# A nanobody against UPF0235 protein LEP1GSC192_0262: mutation notes

The target was UPF0235 protein LEP1GSC192_0262, a bacterial protein; the sequence used may be only one domain of it. The binder was a nanobody of 113 residues. Both chains are numbered sequentially from their first residue, so the nanobody numbers do not follow an antibody scheme.

Target: MPGRSAVKIQIRVKPNSKKPSVTKGEDGVWVIAVKEPAIEGKANDAVVRAVAEEFGLAPSKVKILKGEKSKLKLLEVYD

Starting nanobody: QVQLQESGGGLVQAGGSLRLSCAASGNSRDLRRMGWYRQAPGKEREFVAAITRLGTTKYADSVKGRFTISRDNAKNTVYLQMNSLKPEDTAVYYCASGVGDYWGQGTQVTVSS

Modelled complex:
Amino acid sequence: MPGRSAVKIQIRVKPNSKKPSVTKGEDGVWVIAVKEPAIEGKANDAVVRAVAEEFGLAPSKVKILKGEKSKLKLLEVYD
Amino acid sequence: QVQLQESGGGLVQAGGSLRLSCAASGNSRDLRRMGWYRQAPGKEREFVAAITRLGTTKYADSVKGRFTISRDNAKNTVYLQMNSLKPEDTAVYYCASGVGDYWGQGTQVTVSS
């Protein structure tokens, strides 16, 4: 099989949200609200799961490429 | 539980265009990622294009620049605009949800030289 290219998406994380959601902002950046706090990777894990669900993929297919400690992140999805 | 119905296939000359439609119904979780696959005679079904609920697209290398996937979430309808068609694009085109978890019945596209 030929090598697979990954899809990259930019996201903005809103941690500590009472109502989790996945939406798209006016700039095309995904806005992901998660219940988890932005500590010890908890919000990051929730973001990975939320993105994987939107693609119908296992969480292992989603990686954070840039912005691991930032609310603005670049993710790679192996679709 | 998920129903997918393709339309828009037909016979077209090389260089021509067709627009496929896929009307979808079912649970919104099952309709998040939608896409198109195709199967030519004697070959395995292959990925063509996919689109997420928020509009992120992916294309097979063989169709990049010629095909455009889009969707209308209000109508639960996914489209495939196929331009610059080649005889090699001849196949039954299937609408799919998820990564192939649900399929439509298919619509035939035949590109003559």

The structures were modelled, and every effect on binding reported here comes from a computed interface score, not from an experiment.

The target site combined the helix residues Glu53, Glu54 and Phe55, the strand residues Val7, Val22, Thr23, Lys24 and Trp30, and the loop residues Gly56, Leu57 and Asp79. It therefore offered acidic groups beside greasy and aromatic surface. In the starting model, CDR1 of the nanobody placed Arg29 and Arg32 against the glutamates and Arg33 against Phe55 and Asp79. In CDR2, Thr52 and Thr56 touched Phe55, Arg53 paired with Glu54, Leu54 covered Val22, Thr23, Lys24 and Trp30, and Lys58 reached Val7 and Asp79.

Each mutant below was built on the baseline, meaning the best design up to that point.

## 1. K58Y

The first mutant changed CDR2 position 58 of the starting design. K58Y was predicted to make binding stronger. Lys58 had touched Val7 and Asp79 and hydrogen-bonded to the Asp79 backbone. Tyr58 kept a hydrogen bond to Asp79 and also reached Ser5 and Phe55, while the nanobody's Thr52 gained contact with Trp30. The larger aromatic side chain probably helped by covering more of the target. K58Y entered the baseline.

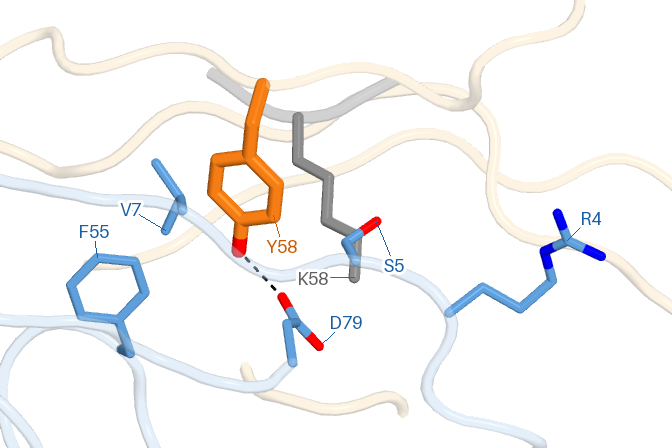
Close-up of K58Y, with the old side chain in gray, the new one in orange and target residues Arg4, Ser5, Val7, Phe55 and Asp79 in blue. The close-ups each come from a single predicted structure, whose polar contacts are dashed; the text follows the consensus of the predictions, so the two can differ.

## 2. R33L + V99Q

This mutant paired a CDR1 mutation with one in CDR3. The predicted affinity conferred by R33L + V99Q trailed that of the baseline. Arg33 had packed against Phe55 and formed a salt bridge with Asp79; Leu33 kept only the Phe55 contact. Gln99 retained Val99's contact with Leu57 and added Met1 and a hydrogen bond to the Phe55 backbone, but Tyr58 lost its hydrogen bond to Asp79. The uncharged leucine could not replace the salt bridge, a likely part of the loss, though the two mutations were not separated.

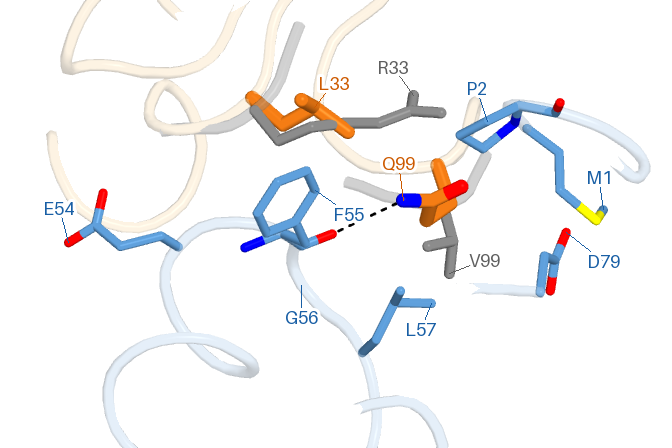
Close-up of R33L and V99Q near target residues Met1, Pro2, Glu54, Phe55, Gly56, Leu57 and Asp79.

## 3. R32K + L54K

Here one lysine went into CDR1 and another into CDR2. In the model, R32K + L54K appeared to impair binding to the target severely. In the baseline, Arg32 formed salt bridges with Glu53 and Glu54, and Leu54 packed among Val22, Thr23, Lys24 and Trp30. The mutant had no reliably modelled placement, so its new contacts are unknown. One plausible problem was a charged Lys54 in a largely greasy spot beside the target's own Lys24.

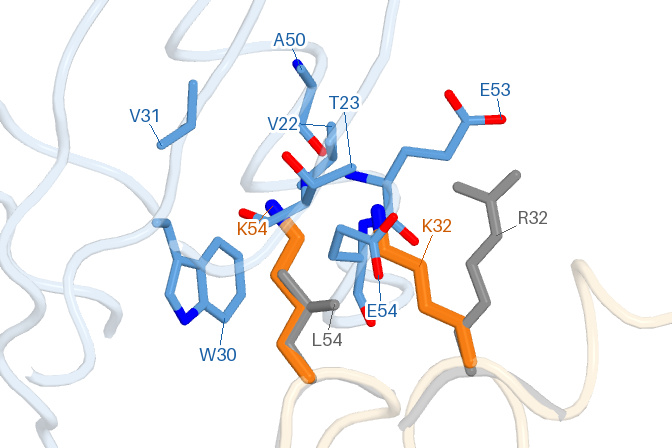
Close-up of R32K and L54K, laid onto the earlier design's pose, with target residues Val22, Thr23, Trp30, Val31, Ala50, Glu53 and Glu54.

## 4. T56V

This mutant changed CDR2 position 56 alone. Our calculations indicated that T56V strongly disfavored complex formation with the target. Thr56 had hydrogen-bonded to Trp30. Val56 packed on Trp30 and Ile9 instead, and contacts elsewhere fell away: Arg29 lost its salt bridge with Glu53, Arg32 its packing on Glu54, and Thr52 its contact with Trp30. Valine has no side-chain hydroxyl, which probably explains the missing hydrogen bond, if not the whole drop.

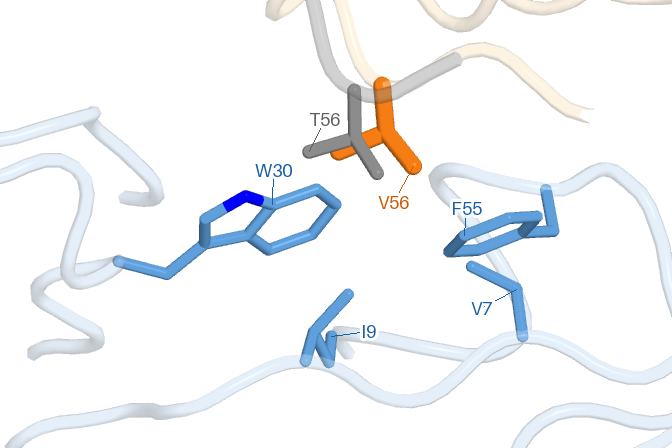
Close-up of T56V with target residues Val7, Ile9, Trp30 and Phe55.

## 5. T52I + Y58T

Two CDR2 positions changed together, with K58Y still the starting point. Under T52I + Y58T, the interface with the target was predicted to become stronger. Ile52 kept Thr52's contacts with Trp30 and Phe55 and added Glu54. Thr58 gave up Ser5 and Phe55 but still touched Val7 and hydrogen-bonded to Asp79. The binding pose also shifted: Arg33 gained a hydrogen bond to the Phe55 backbone and Thr56 moved onto Phe55, while Arg29 lost its salt bridge with Glu53. The bulkier, greasier isoleucine may have suited the aromatic surface, but the shift blurs each mutation's share. Both joined the baseline, so position 58 was now threonine.

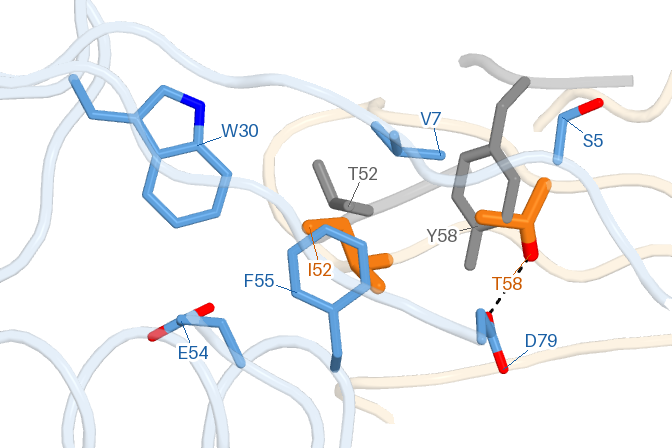
Close-up of T52I and Y58T with target residues Ser5, Val7, Trp30, Glu54, Phe55 and Asp79.

## 6. R53D + T56K

This mutant changed two more CDR2 positions. R53D + T56K was predicted to make binding much weaker. Arg53 had formed a salt bridge with Glu54 and hydrogen-bonded to the Val22 backbone, while Thr56 had packed on Phe55. No trustworthy pose emerged for the mutant. Asp53 would bring a negative charge towards the negative Glu54, a likely source of repulsion, but the effect of T56K cannot be told apart.

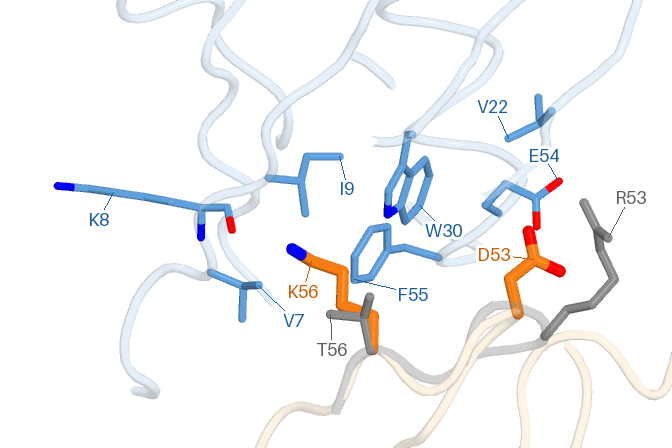
Close-up of R53D and T56K, laid onto the earlier design's pose, with target residues Val7, Lys8, Ile9, Val22, Trp30, Glu54 and Phe55.

## 7. R32Q + I52L

CDR1 and CDR2 each received one mutation. The predicted affinity conferred by R32Q + I52L fell far below that of the baseline. Arg32 had bridged to Glu53 and Glu54, and Ile52 had packed on Trp30, Glu54 and Phe55. The replacements could not be placed with confidence. Neutral glutamine cannot form a salt bridge, which probably cost something next to two glutamates; how much I52L added is unclear.

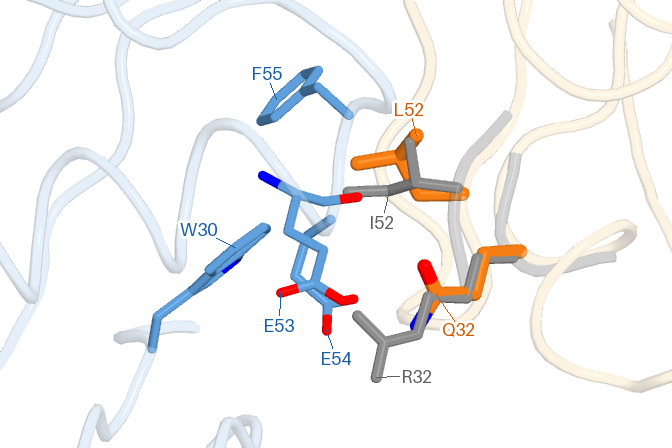
Close-up of R32Q and I52L with target residues Trp30, Glu53, Glu54 and Phe55.

## 8. R33V

CDR1 position 33 was changed alone. In the model, R33V appeared to impair binding to the target severely. Arg33 had done three jobs: packing on Phe55, hydrogen-bonding to the Phe55 backbone and forming a salt bridge with Asp79. The model did not settle on a dependable pose for the mutant. Valine is short and uncharged, so it could not supply the polar contacts, which is the likeliest reason for the loss.

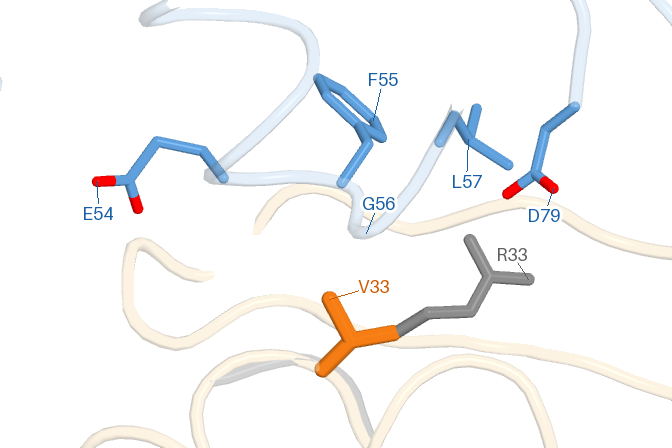
Close-up of R33V, laid onto the earlier design's pose, with target residues Glu54, Phe55, Gly56, Leu57 and Asp79.

## 9. T58P

This single mutation returned to CDR2 position 58. Our calculations indicated that T58P disfavored complex formation with the target. Thr58 had packed on Val7 and Asp79 and hydrogen-bonded to Asp79. Pro58 made only slight contact with Ser5, Val7, Phe55 and Asp79. The framework residue Phe47 gained contact with Asp79, but Arg32 lost its salt bridge with Glu53 and Ile52 its contact with Glu54. Proline's side chain has no hydrogen-bonding group, which probably contributed.

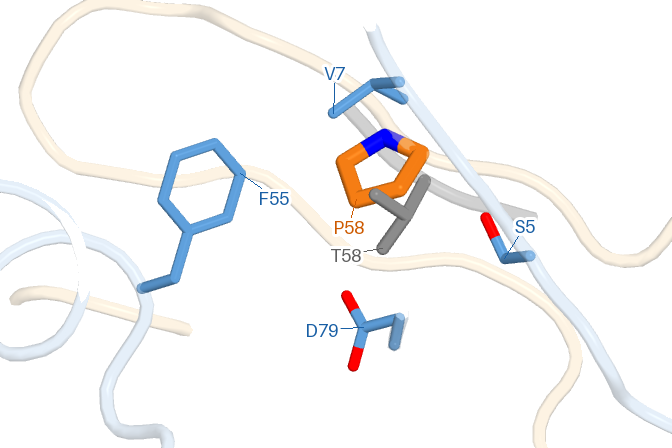
Close-up of T58P with target residues Ser5, Val7, Phe55 and Asp79.

## 10. R32K + T58K

This mutant put lysines into CDR1 and CDR2. Under R32K + T58K, the interface with the target was predicted to become stronger. Lys32 preserved Arg32's salt bridges with Glu53 and Glu54 and packed on both. Lys58 replaced threonine's hydrogen bond with a salt bridge to Asp79 and a hydrogen bond to its backbone, though contact with Val7 was lost. Arg29 also packed on Glu53. The added positive charge facing Asp79 probably helped, but the mutations were not tested apart. Both were carried forward, giving a baseline with Lys32, Ile52 and Lys58.

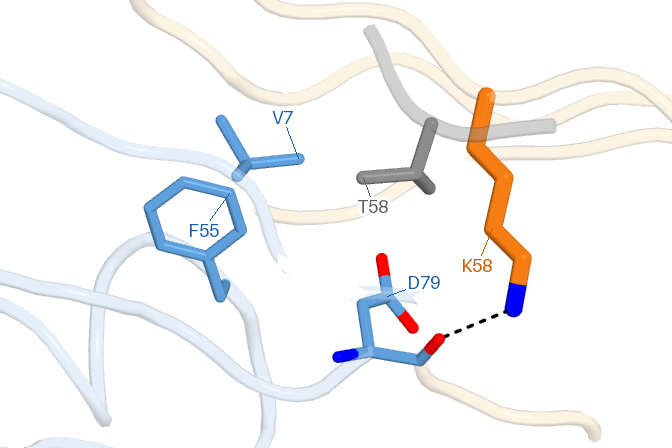
Close-up of T58K with target residues Val7, Phe55 and Asp79.

## 11. I52V + L54F

Two greasy CDR2 residues were exchanged for other greasy ones. I52V + L54F was predicted to make binding much weaker. Val52 kept Trp30 and Phe55 but lost Ile52's contact with Glu54. Phe54 kept its backbone hydrogen bond to Lys24 and touched more of the target than Leu54 had, adding Val22 and Thr23. Elsewhere, Arg29 no longer packed on Glu53, and Lys58 lost its salt bridge with Asp79. These losses may have mattered, but the contacts do not fully explain so large a drop.

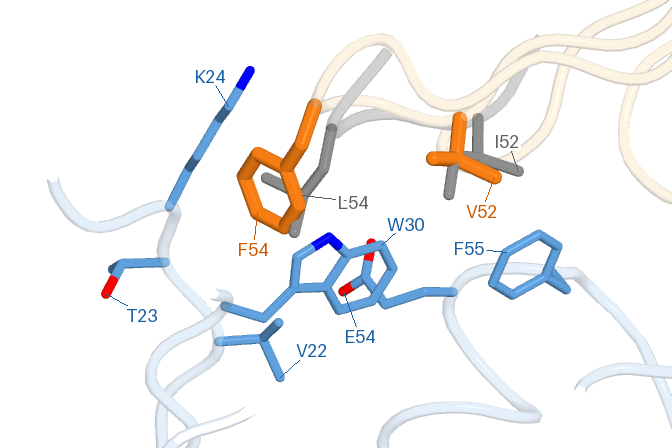
Close-up of I52V and L54F with target residues Val22, Thr23, Lys24, Trp30, Glu54 and Phe55.

## 12. R33Y + K58R

This mutant changed both residues that met Asp79. The predicted affinity conferred by R33Y + K58R fell far below that of the baseline. Tyr33 kept the packing on Phe55 but lost Arg33's hydrogen bond and salt bridge. Arg58 packed on Val7 and made none of Lys58's contacts with Asp79. Asp79 was thus left without either salt bridge, the probable main cost, although the pair does not show which mutation mattered more.

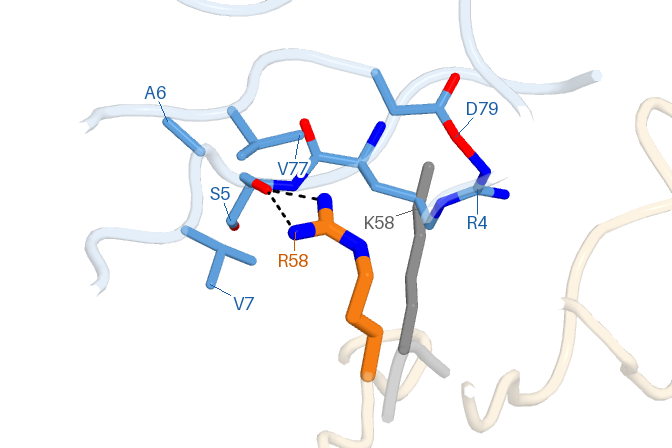
Close-up of K58R with target residues Arg4, Ser5, Ala6, Val7, Val77 and Asp79.

## 13. R53L + L54N

Neighboring CDR2 residues were changed together. In the model, R53L + L54N appeared to impair binding to the target severely. Arg53 had bridged to Glu54 and hydrogen-bonded to the Val22 backbone; Leu54 had packed on Lys24 and Trp30. The mutant's placement was too uncertain to read new contacts. The pair removed a charge facing Glu54 and put a polar side chain by Trp30, a doubtful exchange on both counts.

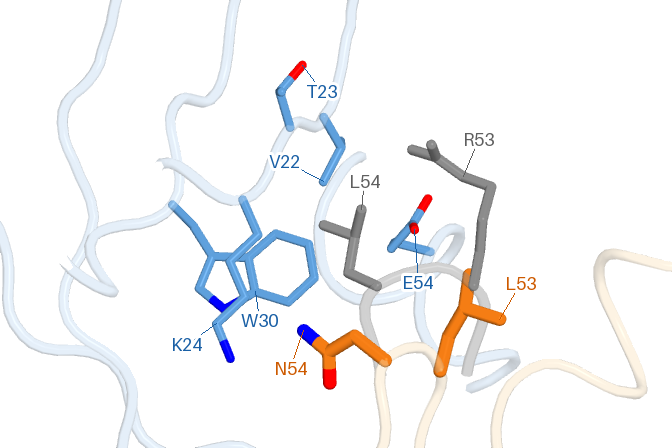
Close-up of R53L and L54N with target residues Val22, Thr23, Lys24, Trp30 and Glu54.

## 14. I52M

Position 52 was tested alone. Our calculations indicated that I52M disfavored complex formation with the target. Ile52 had packed on Trp30, Glu54 and Phe55, whereas Met52 held only Phe55. Leu54 gained Val22 and Lys58 gained a hydrogen bond to the Ser5 backbone, but Lys58 lost its salt bridge with Asp79. Methionine's more flexible side chain may have fitted this surface less well than the compact isoleucine.

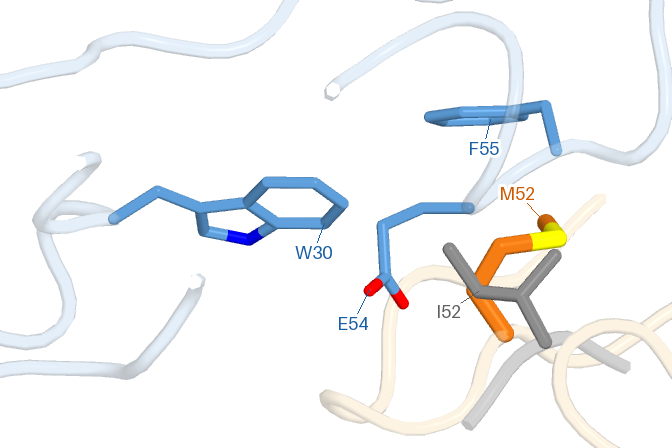
Close-up of I52M with target residues Trp30, Glu54 and Phe55.

## 15. I52L + V99R

A CDR2 mutation was joined to one in CDR3. Under I52L + V99R, the interface with the target was predicted to become weaker. Leu52 kept Trp30 and Phe55 but lost Glu54. Val99 had made only marginal contact with Gly56 and Leu57; Arg99 packed on Leu57, hydrogen-bonded to the Phe55 and Gly56 backbones and formed a salt bridge with Asp79. Arg33, however, lost all its listed contacts with Phe55 and Asp79. The new arginine seems to have displaced the old one rather than added to it.

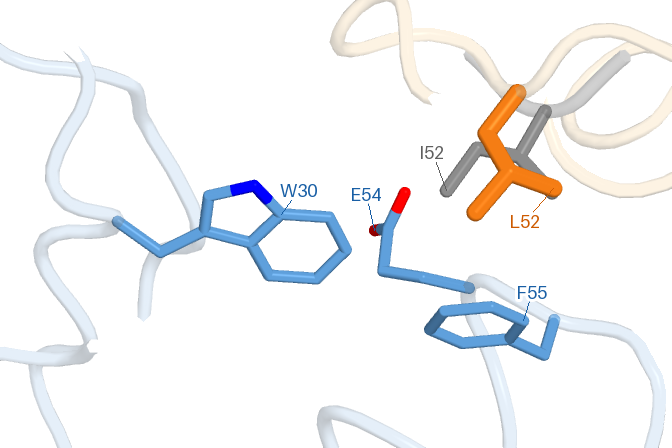
Close-up of I52L with target residues Trp30, Glu54 and Phe55.

## 16. R53L

This mutant isolated CDR2 position 53. R53L was predicted to make binding much weaker. Arg53 had provided the salt bridge with Glu54 and the hydrogen bond to the Val22 backbone. The model offered no firm pose to show what Leu53 did. Leucine can make neither polar contact, which probably accounts for much of the loss.

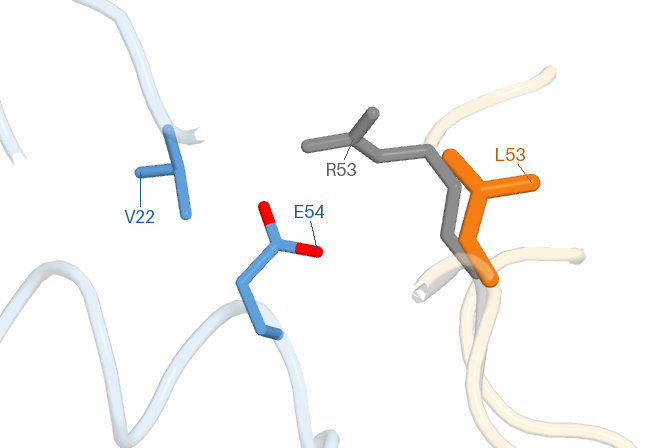
Close-up of R53L with target residues Val22 and Glu54.

## 17. R53T + L54I

The same neighboring positions now received threonine and isoleucine. The predicted affinity conferred by R53T + L54I fell far below that of the baseline. Arg53's contacts with Glu54 and Val22 were at stake, as were Leu54's with Lys24 and Trp30, and the mutant's pose was again too uncertain to interpret. Threonine is short and uncharged, so loss of the Glu54 salt bridge is the likeliest cause; the share due to L54I is unknown.

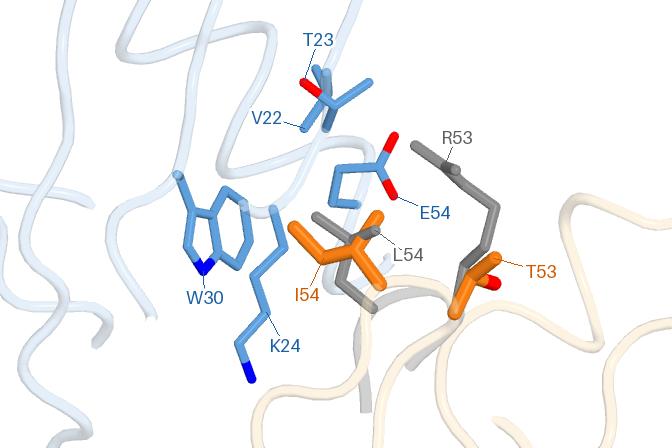
Close-up of R53T and L54I with target residues Val22, Thr23, Lys24, Trp30 and Glu54.

## 18. L54I + T56V

Two CDR2 residues were replaced by branched, greasy ones. In the model, L54I + T56V appeared to impair binding to the target severely. Ile54 still packed on Trp30 but lost both the packing on Lys24 and the backbone hydrogen bond to it. Val56 kept Thr56's contact with Phe55. The lost contacts with Lys24 probably contributed, but they look modest beside the size of the drop.

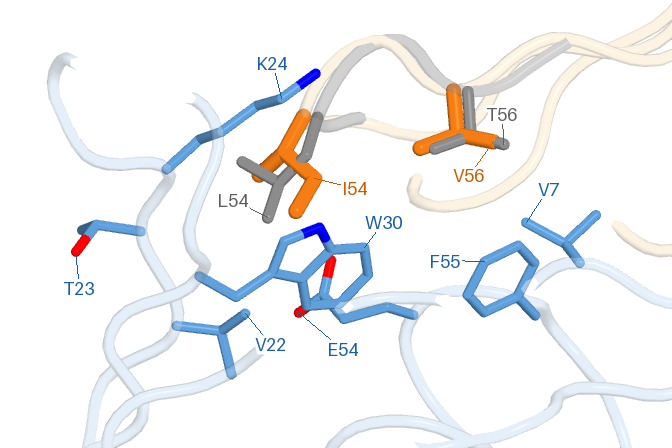
Close-up of L54I and T56V with target residues Val7, Val22, Thr23, Lys24, Trp30, Glu54 and Phe55.

## The best design

The best design was the R32K + T58K mutant from section 10, predicted to bind far more strongly than the starting nanobody. Position 58 had passed through tyrosine and threonine back to lysine, so the net changes were R32K and T52I.

Best nanobody: QVQLQESGGGLVQAGGSLRLSCAASGNSRDLKRMGWYRQAPGKEREFVAAIIRLGTTKYADSVKGRFTISRDNAKNTVYLQMNSLKPEDTAVYYCASGVGDYWGQGTQVTVSS

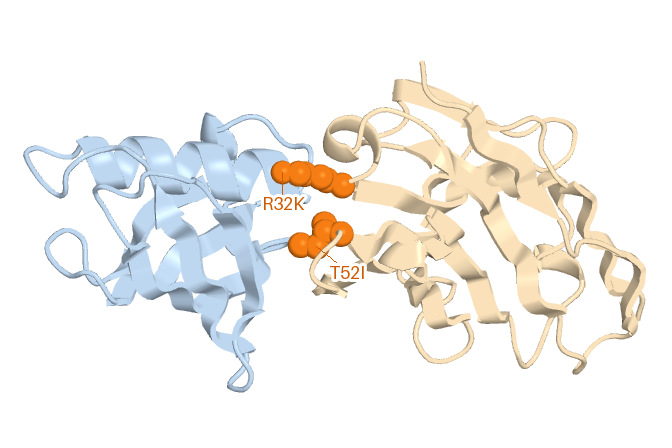
The whole final complex, with the target in pale blue, the binder in pale orange and the side chains that differ from the start as orange spheres.

## What this target wants from a binder

The predictions favored positive charge facing the target's acidic groups. Arg53, opposite Glu54, had the clearest support: leucine alone was very costly there, and pairs containing aspartate or threonine also failed. Arg33 served both Phe55 and Asp79. Valine alone was very costly, and leucine and tyrosine lost in pairs even though they still touched Phe55. At position 32, lysine held Glu53 and Glu54 as arginine had, but its gain came with T58K; glutamine appeared only in a losing pair. Arg29, near Glu53, was never varied.

The Trp30 and Phe55 surface favored compact, greasy side chains. Isoleucine at 52 arrived in a winning pair, and methionine alone was worse; leucine and valine lost only in company. Leucine at 54 is the cautious choice, since lysine, phenylalanine, asparagine and isoleucine all appeared in losing pairs, but none was tested alone. Threonine at 56 is better supported, because valine alone was very costly in an earlier baseline.

Position 58 depended on its surroundings. Tyrosine beat lysine in the starting design, yet lysine returned in a winning pair and met Asp79 with a salt bridge. Proline alone was worse, and arginine lost alongside R33Y. At position 99, glutamine and arginine both lost in pairs, so the predictions give no reason to replace valine there.

The predictions therefore advise against removing the arginines at 33 and 53, and against judging a mutation by its new contacts alone: Arg99 and Phe54 both gained contacts in mutants that were predicted to bind less well.